A binder for the bacterial ribosomal protein bL21 faces a mixed surface: strands bearing greasy side chains, bordered by loops with charged residues and exposed backbone. It has to cover the nonpolar parts without stranding polar groups that water would otherwise satisfy.

Target sequence: MTIAVIATGGKQYIVTKDTKVRVEKIDGKKGDTVTFDTVLLIADDAGKACKLGTPKIAGAVVTAKILRQGRAKKVIIGKYKNKTRYRRTQGHKQYFTEVEISNIQEKKG

Starting binder, a helical miniprotein of 77 residues: PSLAQIIAKFAIEVLKLLKKAKKYSFKKFKKKAKKLVKKYRKKIKKSKDKKLAKEILKDIAMLEEIAYDQYAIIVNQ

Backbone model:
Amino acid sequence: MTIAVIATGGKQYIVTKDTKVRVEKIDGKKGDTVTFDTVLLIADDAGKACKLGTPKIAGAVVTAKILRQGRAKKVIIGKYKNKTRYRRTQGHKQYFTEVEISNIQEKKG
Amino acid sequence: PSLAQIIAKFAIEVLKLLKKAKKYSFKKFKKKAKKLVKKYRKKIKKSKDKKLAKEILKDIAMLEEIAYDQYAIIVNQ
Repeated sequence: MTIAVIATGGKQYIVTKDTKVRVEKIDGKKGDTVTFDTVLLIADDAGKACKLGTPKIAGAVVTAKILRQGRAKKVIIGKYKNKTRYRRTQGHKQYFTEVEISNIQEKKG
Repeated sequence: PSLAQIIAKFAIEVLKLLKKAKKYSFKKFKKKAKKLVKKYRKKIKKSKDKKLAKEILKDIAMLEEIAYDQYAIIVNQ
């Protein structure tokens, strides 16, 4: 099993093939292929192939398919107001893209 | 083992723990993740390359936070 850490939209994600993950919005529609070219780590579960980027691994790519586009349902405001967290009817709307990882490549070519 | 191999092994163990996410409450998942973090921080702190070790410790902390976020996604699906 090959594992990668990707960075996109200012966040990082631990992934392997078939991982479903919500990332910062990426333009596209369900079924579109997206490419993550900022890969911070690639590791094999046998421990033989391991690359750590400084800051990223040159030539490494992770491909994925878009499953859907969405928005965050709500923002939980007032971490001290669990009883009244509904008080704020407005929150920051956070668009996300849900993707499924198709492939992890150490070298693009 | 190199520092790169240490962080790679940590990431693999975190992913294996995430595959069992639905079997654990968050409290139990967090406890297991903290145990992994403690184990691998000890290995990294023994490194003579203090500058690289400092950066790898940041990566451990980042991977820990990513693990908690991914746990929440998995169990809420």

Every structure and every change in binding described here is computed, not measured. Each variant is made from, and compared with, the best design so far, called the reference. Residues are the binder's unless marked as the target's.

Problem: Lys19, in helix 1, has no steady contact with the target. What does Lys19→Tyr do?

Solution: The variant comes out behind in the prediction and is dropped. The ring only grazes target Met1 and Thr16, probably burying too little surface to be useful.

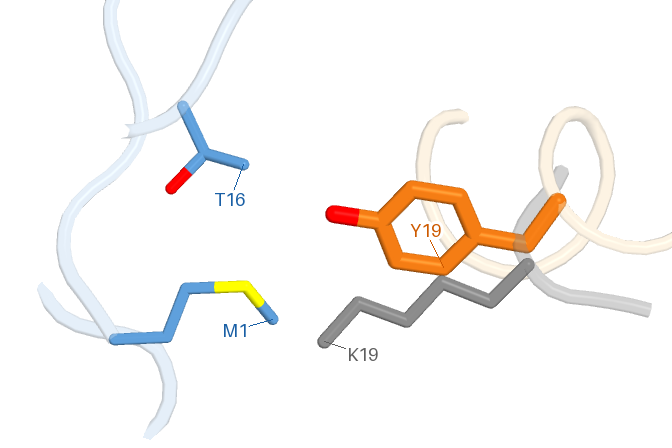
Lys19→Tyr near target Met1 and Thr16, with the old side chain gray, the new one orange and target residues blue. In every panel, a dashed line is a polar contact in that particular model; some don't hold up in repeat predictions, and the text doesn't count them.

Problem: Ala11 brushes target Ile3, and Leu63, in helix 3, rests on target Ile14. How do Ala11→Pro and Leu63→Gly fare together?

Solution: Predicted binding is sharply reduced, and the reference stays. The model finds no convincing placement for the binder. Proline and glycine both tend to destabilize helices, so either could be responsible.

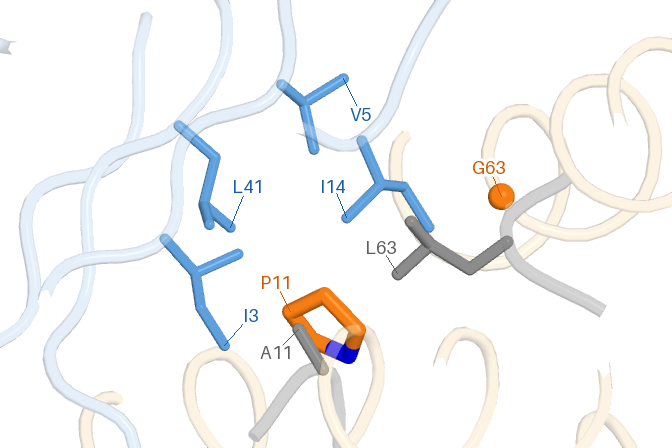
Ala11→Pro and Leu63→Gly with target Ile3, Val5, Ile14 and Leu41.

Problem: Ile66, in helix 3, lies against target Gln12, Tyr13 and Ile14. What follows from Ile66→Leu?

Solution: The substitution is predicted to be severely damaging and is discarded. No reliable binding arrangement emerges. Leucine is the same size but branches farther from the backbone, which suggests that this strand demands a particular shape.

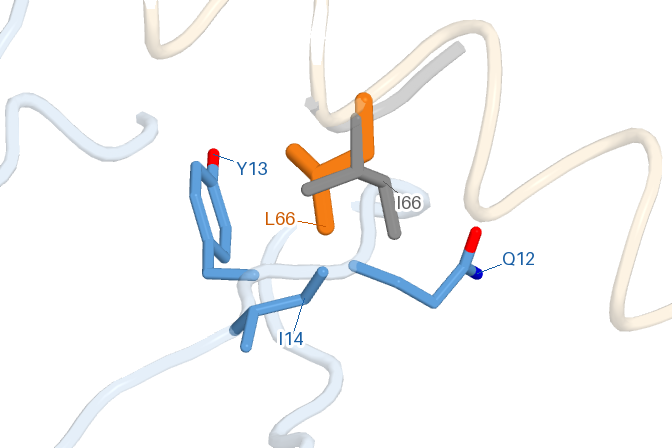
Ile66→Leu, laid onto the reference pose, with target Gln12, Tyr13 and Ile14.

Problem: Ala4, near the start of helix 1, just reaches target Cys50 and Leu52. What about Ala4→Leu?

Solution: Predicted binding is improved, and this variant becomes the reference. The binder shifts, and Leu4 settles against both loop residues, plausibly burying nonpolar surface that a methyl group leaves open.

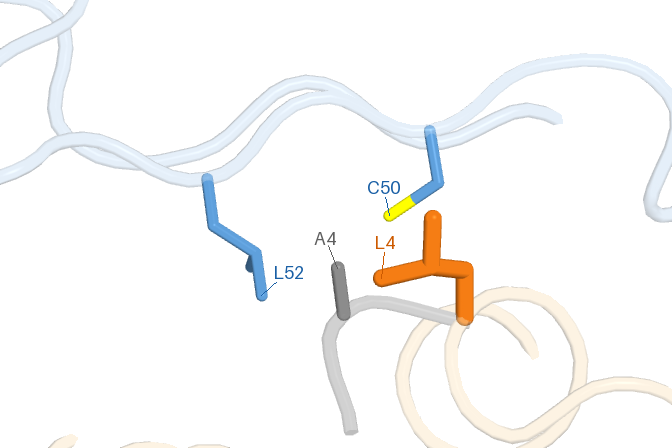
Ala4→Leu beside target Cys50 and Leu52.

Problem: Leu4 covers target Cys50 and Leu52, while Gln5 lies against target Gly47 and hydrogen-bonds to its backbone. What happens with Leu4→Ala and Gln5→Glu?

Solution: By the model, the variant is less likely to bind, so neither substitution stays. Ala4 retains only target Cys50, and Glu5 meets target Gly47 without the hydrogen bond. Undoing the leucine may be explanation enough.

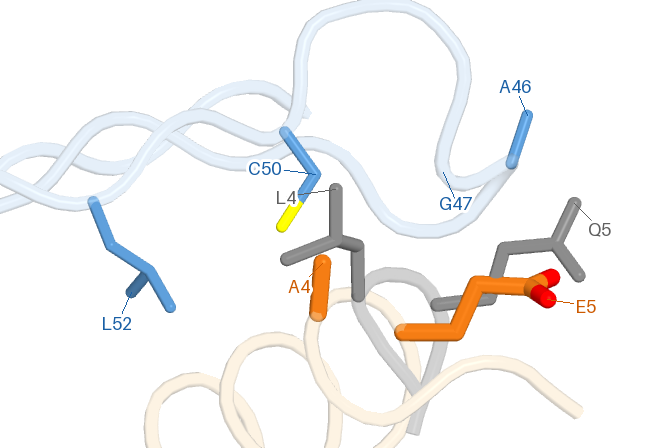
Leu4→Ala and Gln5→Glu with target Ala46, Gly47, Cys50 and Leu52.

Problem: Leu63 sits against target Ile14. How does the model judge Leu63→Phe?

Solution: It comes out far behind and is set aside. The ring meets target Val5 and Leu41 instead, and new contacts appear elsewhere, including Met62 with target Leu40. The added bulk may disturb how helix 3 seats, though the contacts alone do not explain so large a drop.

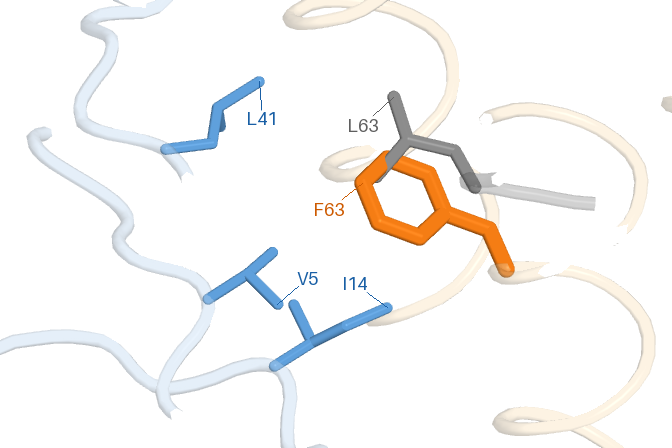
Leu63→Phe among target Val5, Ile14 and Leu41.

Problem: Gln70, in helix 3, touches target Tyr13 and hydrogen-bonds to the backbone of target Ile14. What is the effect of Gln70→Glu?

Solution: Predicted binding is greatly reduced, leaving the reference in place. The binder moves, the hydrogen bond disappears, and Glu70 only skims target Tyr13. An amide can donate a hydrogen bond to a backbone carbonyl and a carboxylate cannot, which is the likely difficulty.

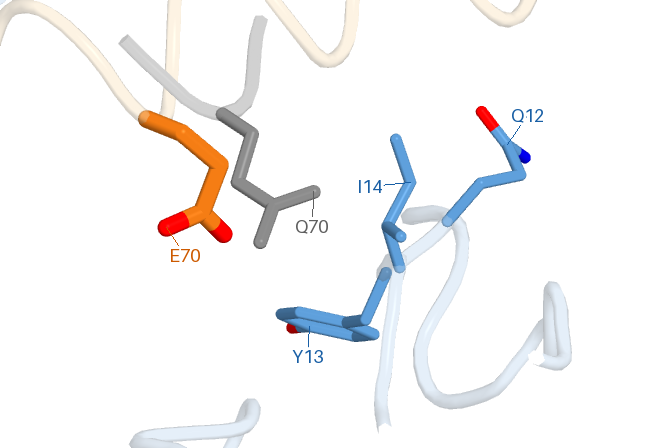
Gln70→Glu beside target Gln12, Tyr13 and Ile14.

Problem: Leu15, in helix 1, contacts target Ile14 and Thr16, and Phe26, in helix 2, grazes target Lys81. What do Leu15→Tyr and Phe26→Tyr bring?

Solution: The pair is predicted to be advantageous, and both enter the reference. With the binder repositioned, Tyr15 spans target Met1, Ile3, Ile14 and Thr16, and Gln70 also leans on target Ile14. Tyr26 has no lasting target contact, so Tyr15 is the likelier contributor, although this variant cannot separate them.

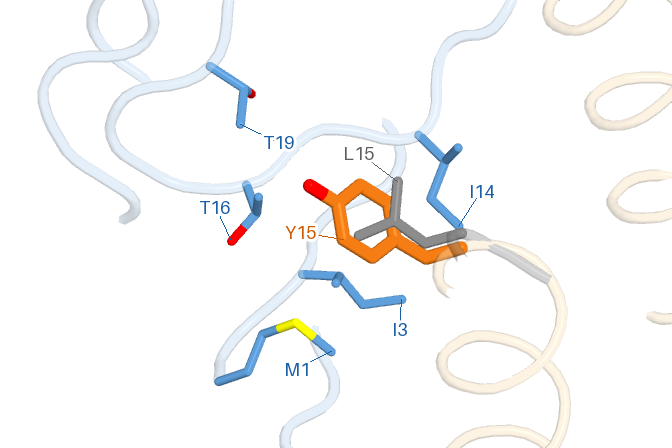
Leu15→Tyr with target Met1, Ile3, Ile14, Thr16 and Thr19.

Problem: Ala8, in helix 1, presses on target Ala43 and Cys50. Where does Ala8→Gly lead?

Solution: This variant comes out ahead in the prediction and takes over as the reference. Gly8 hardly touches either residue, but Leu4 gains target Ala49 and a backbone-to-backbone hydrogen bond with target Cys50, while Gln5 bonds to the backbone of target Gly47. Removing the methyl probably lets the helix nestle against the loop, outweighing glycine's usual cost in a helix.

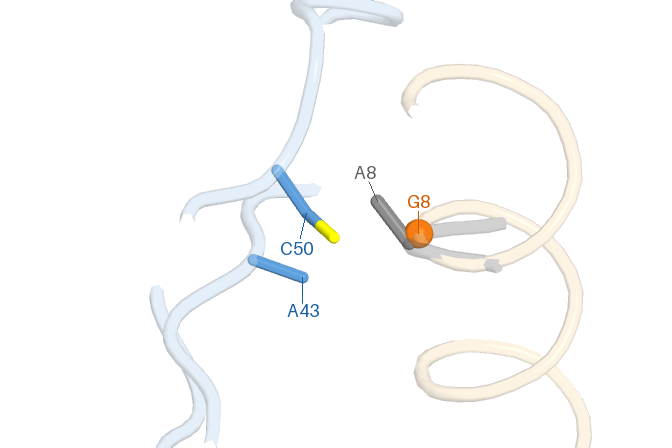
Ala8→Gly opposite target Ala43 and Cys50.

Problem: Gln5 bonds to target Gly47 and touches target Ala49, while Ile12 lies against target Met1, Ile3, Asp44 and Asp45. How do Gln5→Leu and Ile12→Lys perform?

Solution: Predicted binding is reduced, and the pair is dropped. The binder shifts, and Leu5 lies along target Asp45, Ala46 and Gly47. Lys12 forms a salt bridge with target Asp45 but leaves target Ile3, and Leu4 loses its backbone bond. The charge pair apparently does not repay these losses, which could stem from either substitution.

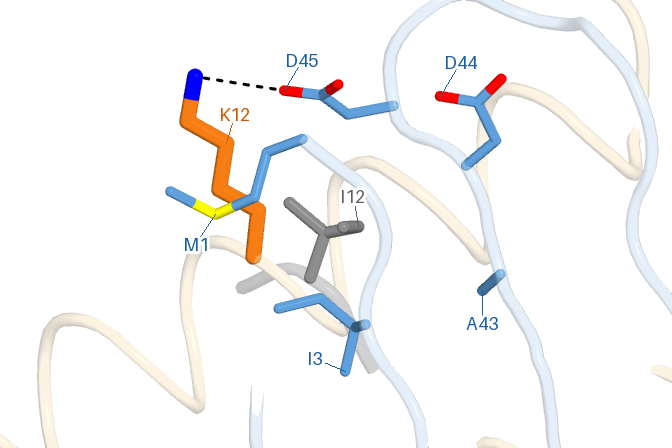
Ile12→Lys with target Met1, Ile3, Asp44 and Asp45.

Problem: In helix 3, Asp59 rests on target Leu52, and Leu63 now only brushes target Val5, Ile14 and Leu41. What comes of Asp59→Glu with Leu63→Ser?

Solution: The model makes this variant much less likely to bind, and the reference holds. Glu59 keeps target Leu52, Ser63 has no steady partner, and Leu4 loses its backbone bond. A small polar residue may leave a gap over the greasy strands, but Glu59 could share the blame.

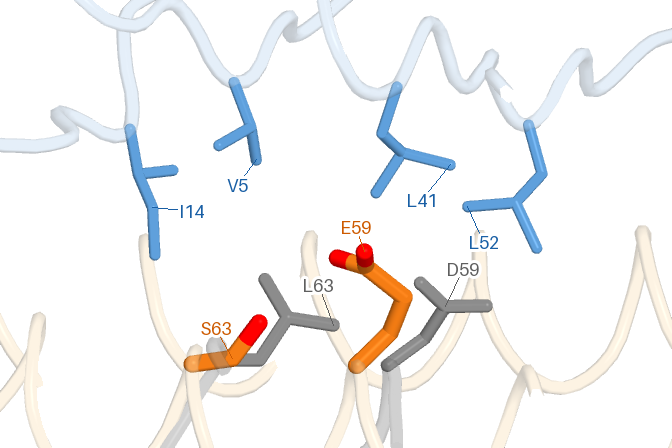
Asp59→Glu and Leu63→Ser with target Val5, Ile14, Leu41 and Leu52.

Problem: Ile7, in helix 1, lightly touches target Leu41, Cys50 and Leu52. What does Ile7→Leu change?

Solution: Predicted binding is essentially unchanged, so Ile7 stays. Leu7 fits more closely against those residues, but Met62 leaves target Val5 and Ile73 leaves target Arg22. The gains and losses may cancel.

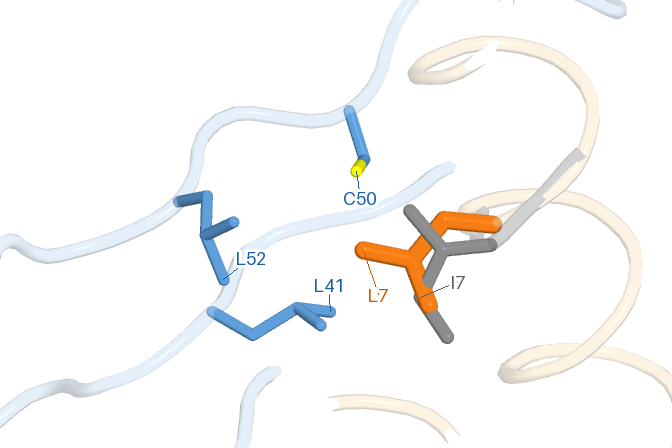
Ile7→Leu beside target Leu41, Cys50 and Leu52.

Problem: Gln5 engages target Ala49 and the backbone of target Gly47. How does Gln5→Leu fare alone?

Solution: It falls behind in the prediction and is not kept. Leu5 merely skims target Gly47 and Lys48, and Leu4 loses both target Ala49 and its bond to target Cys50. Leucine here seems to unseat the start of the helix from the loop.

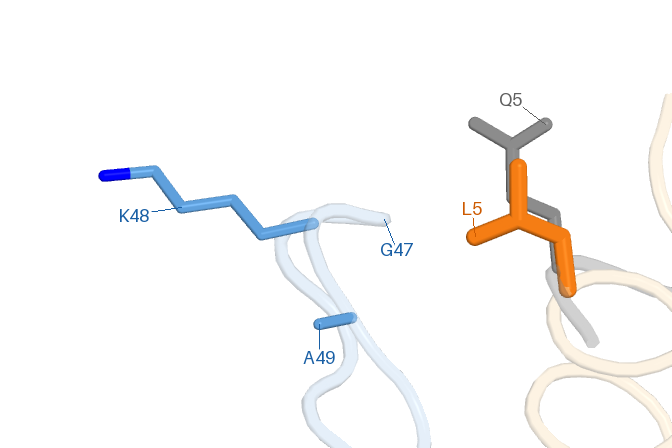
Gln5→Leu near target Gly47, Lys48 and Ala49.

Problem: Ala11 rests on target Leu41, and Leu18, farther along helix 1, grazes target Ile14. What is the result of Ala11→Gly with Leu18→Val?

Solution: The combination is predicted to be damaging and is discarded. Gly11 just brushes target Ile3 and Ile14, Val18 has no steady contact, and Leu4 and Gln5 slip off target Ala49. Both substitutions remove nonpolar surface and suit a helix less well, so either could matter.

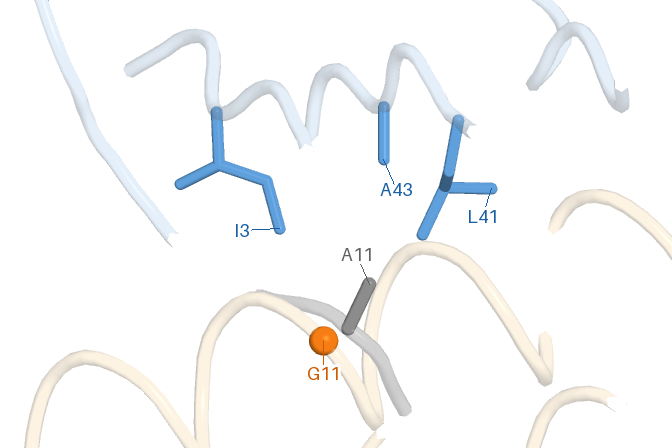
Ala11→Gly with target Ile3, Leu41 and Ala43.

Problem: Gly8 makes only faint contact with target Ala43 and Cys50. What does the model make of Gly8→Tyr?

Solution: Predicted binding is heavily reduced, and Gly8 remains. Tyr8 lies on target Ala43, Asp44 and Asp45 and hydrogen-bonds to the backbone of target Met1 and Asp45. However, the binder moves, Leu4 loses its backbone bond and Ala11 leaves target Leu41. The ring probably wedges the helix out of position.

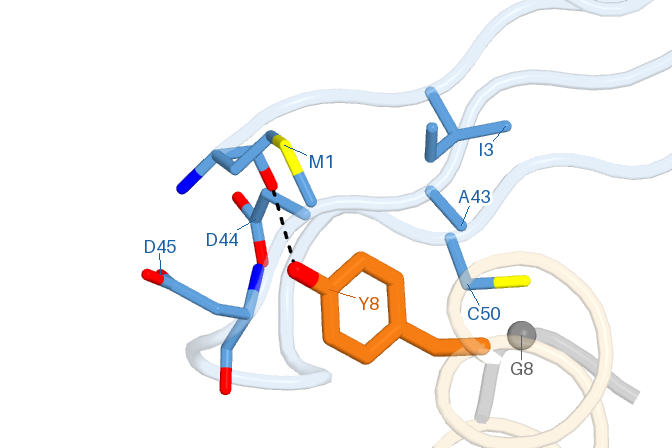
Gly8→Tyr with target Met1, Ala43, Asp44, Asp45 and Cys50.

Problem: Gln5 touches target Ala49 and bonds to target Gly47. What about Gln5→Val?

Solution: The substitution is predicted to be tolerated, with no clear gain, so the reference keeps Gln5. Val5 gives up the hydrogen bond but holds target Ala49, and Leu4's contacts survive. Set beside leucine, this suggests that fitting the loop matters more than the side-chain hydrogen bond.

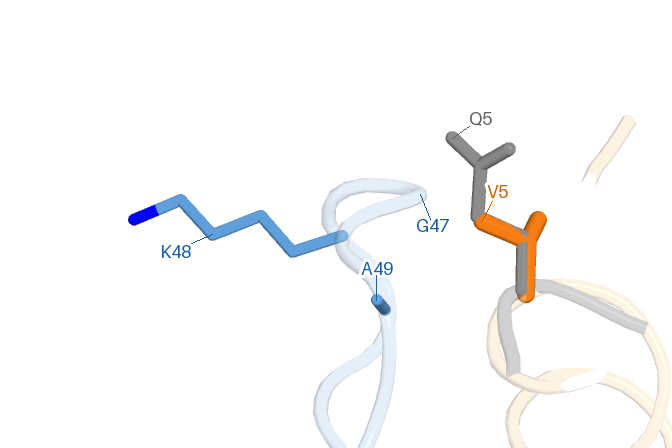
Gln5→Val near target Gly47, Lys48 and Ala49.

Problem: Ile7 brushes target Leu41, Cys50 and Leu52, and Ile12 covers target Met1, Ile3, Asp44 and Asp45. How do Ile7→Trp and Ile12→Lys do together?

Solution: They come out behind in the prediction, and neither is retained. Trp7 lies on target Leu41 and Ala43 and bonds to the backbone of target Ile42, while Lys12 again pairs with target Asp45. The binder shifts, and Leu4 loses target Ala49, Leu52 and its backbone bond, which may outweigh the new interactions.

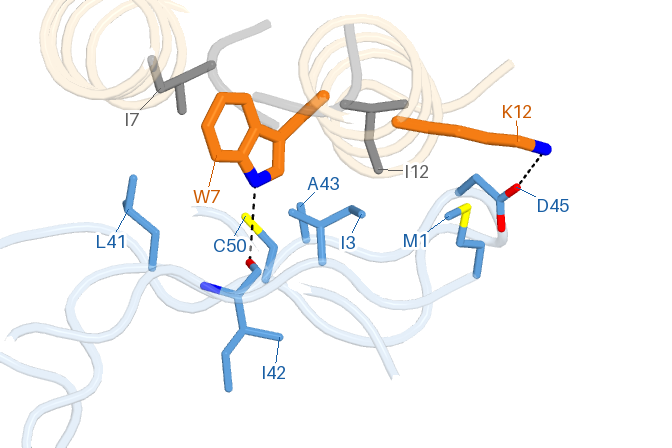
Ile7→Trp and Ile12→Lys with target Met1, Leu41, Ile42, Ala43 and Asp45.

Problem: Gly8 grazes target Ala43 and Cys50, and Ile66 sits on target Val5, Gln12, Tyr13 and Ile14. What follows from Gly8→Ala with Ile66→Ala?

Solution: The variant is far less likely to bind, by the model, and is dropped. Ala8 meets target Cys50, Ala66 keeps only target Gln12, and Leu4 and Gln5 lose their hydrogen bonds to the loop. Restoring the methyl at position 8 undoes an earlier gain, and shrinking Ile66 probably deepens the loss.

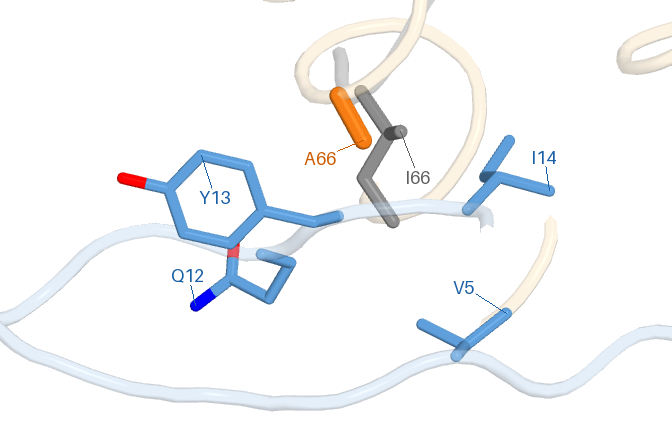
Ile66→Ala with target Val5, Gln12, Tyr13 and Ile14.

Problem: Tyr15 spans target Met1, Ile3, Ile14 and Thr16. What happens with Tyr15→Leu?

Solution: Predicted binding is reduced, so tyrosine stays. Leu15 reaches the same residues, but Ile12 loses target Met1, and Leu4 loses target Ala49 and its backbone bond. Tyr15 therefore contributes in its own right, perhaps because its broad ring steadies the whole helix.

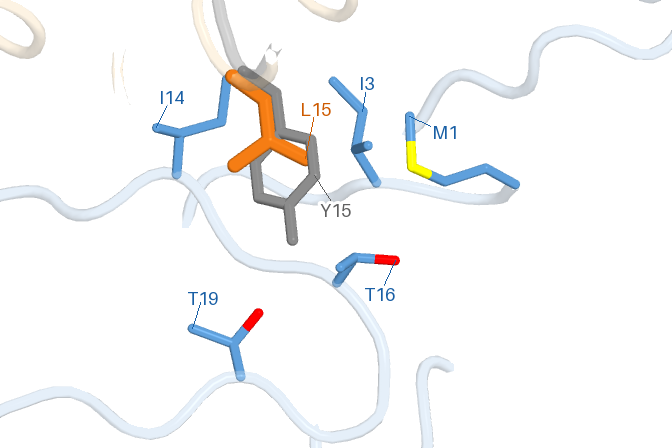
Tyr15→Leu with target Met1, Ile3, Ile14, Thr16 and Thr19.

The best design overall carries Ala4→Leu, Ala8→Gly, Leu15→Tyr and Phe26→Tyr. It comes out far ahead of the start in the prediction, with a confidently modelled interface.

Final sequence: PSLLQIIGKFAIEVYKLLKKAKKYSYKKFKKKAKKLVKKYRKKIKKSKDKKLAKEILKDIAMLEEIAYDQYAIIVNQ

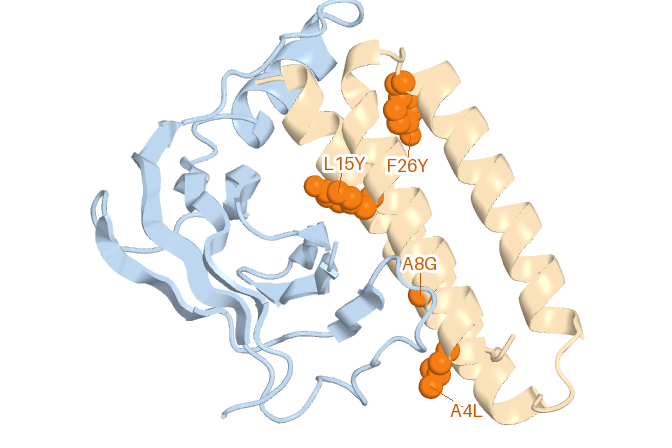
The final complex, with the target pale blue, the binder pale orange and the side chains that differ from the start as orange spheres.

On helix 1, the predictions favor a close fit to the target loop: leucine at position 4 beside target Ala49 and Leu52, its backbone bonded to target Cys50, glutamine or valine at 5, and glycine at 8 to make room. Isoleucine or leucine serves at 7. Ala11 and Ile12 cover target Leu41 and Ile3 respectively, though neither is tested alone, and tyrosine at 15 spans target Met1, Ile3, Ile14 and Thr16.

On helix 3, they favor a medium-sized aliphatic residue, leucine, at 63, isoleucine at 66 against target Val5 and the Gln12–Ile14 strand, and glutamine's amide at 70 for the backbone of target Ile14.

They disfavor aromatic rings at 8 and 63, tyrosine at 19, leucine at 5 or 66, and glutamate at 70. New salt bridges and hydrogen bonds bring no predicted net gain in variants that also dislodge Leu4 from the target loop.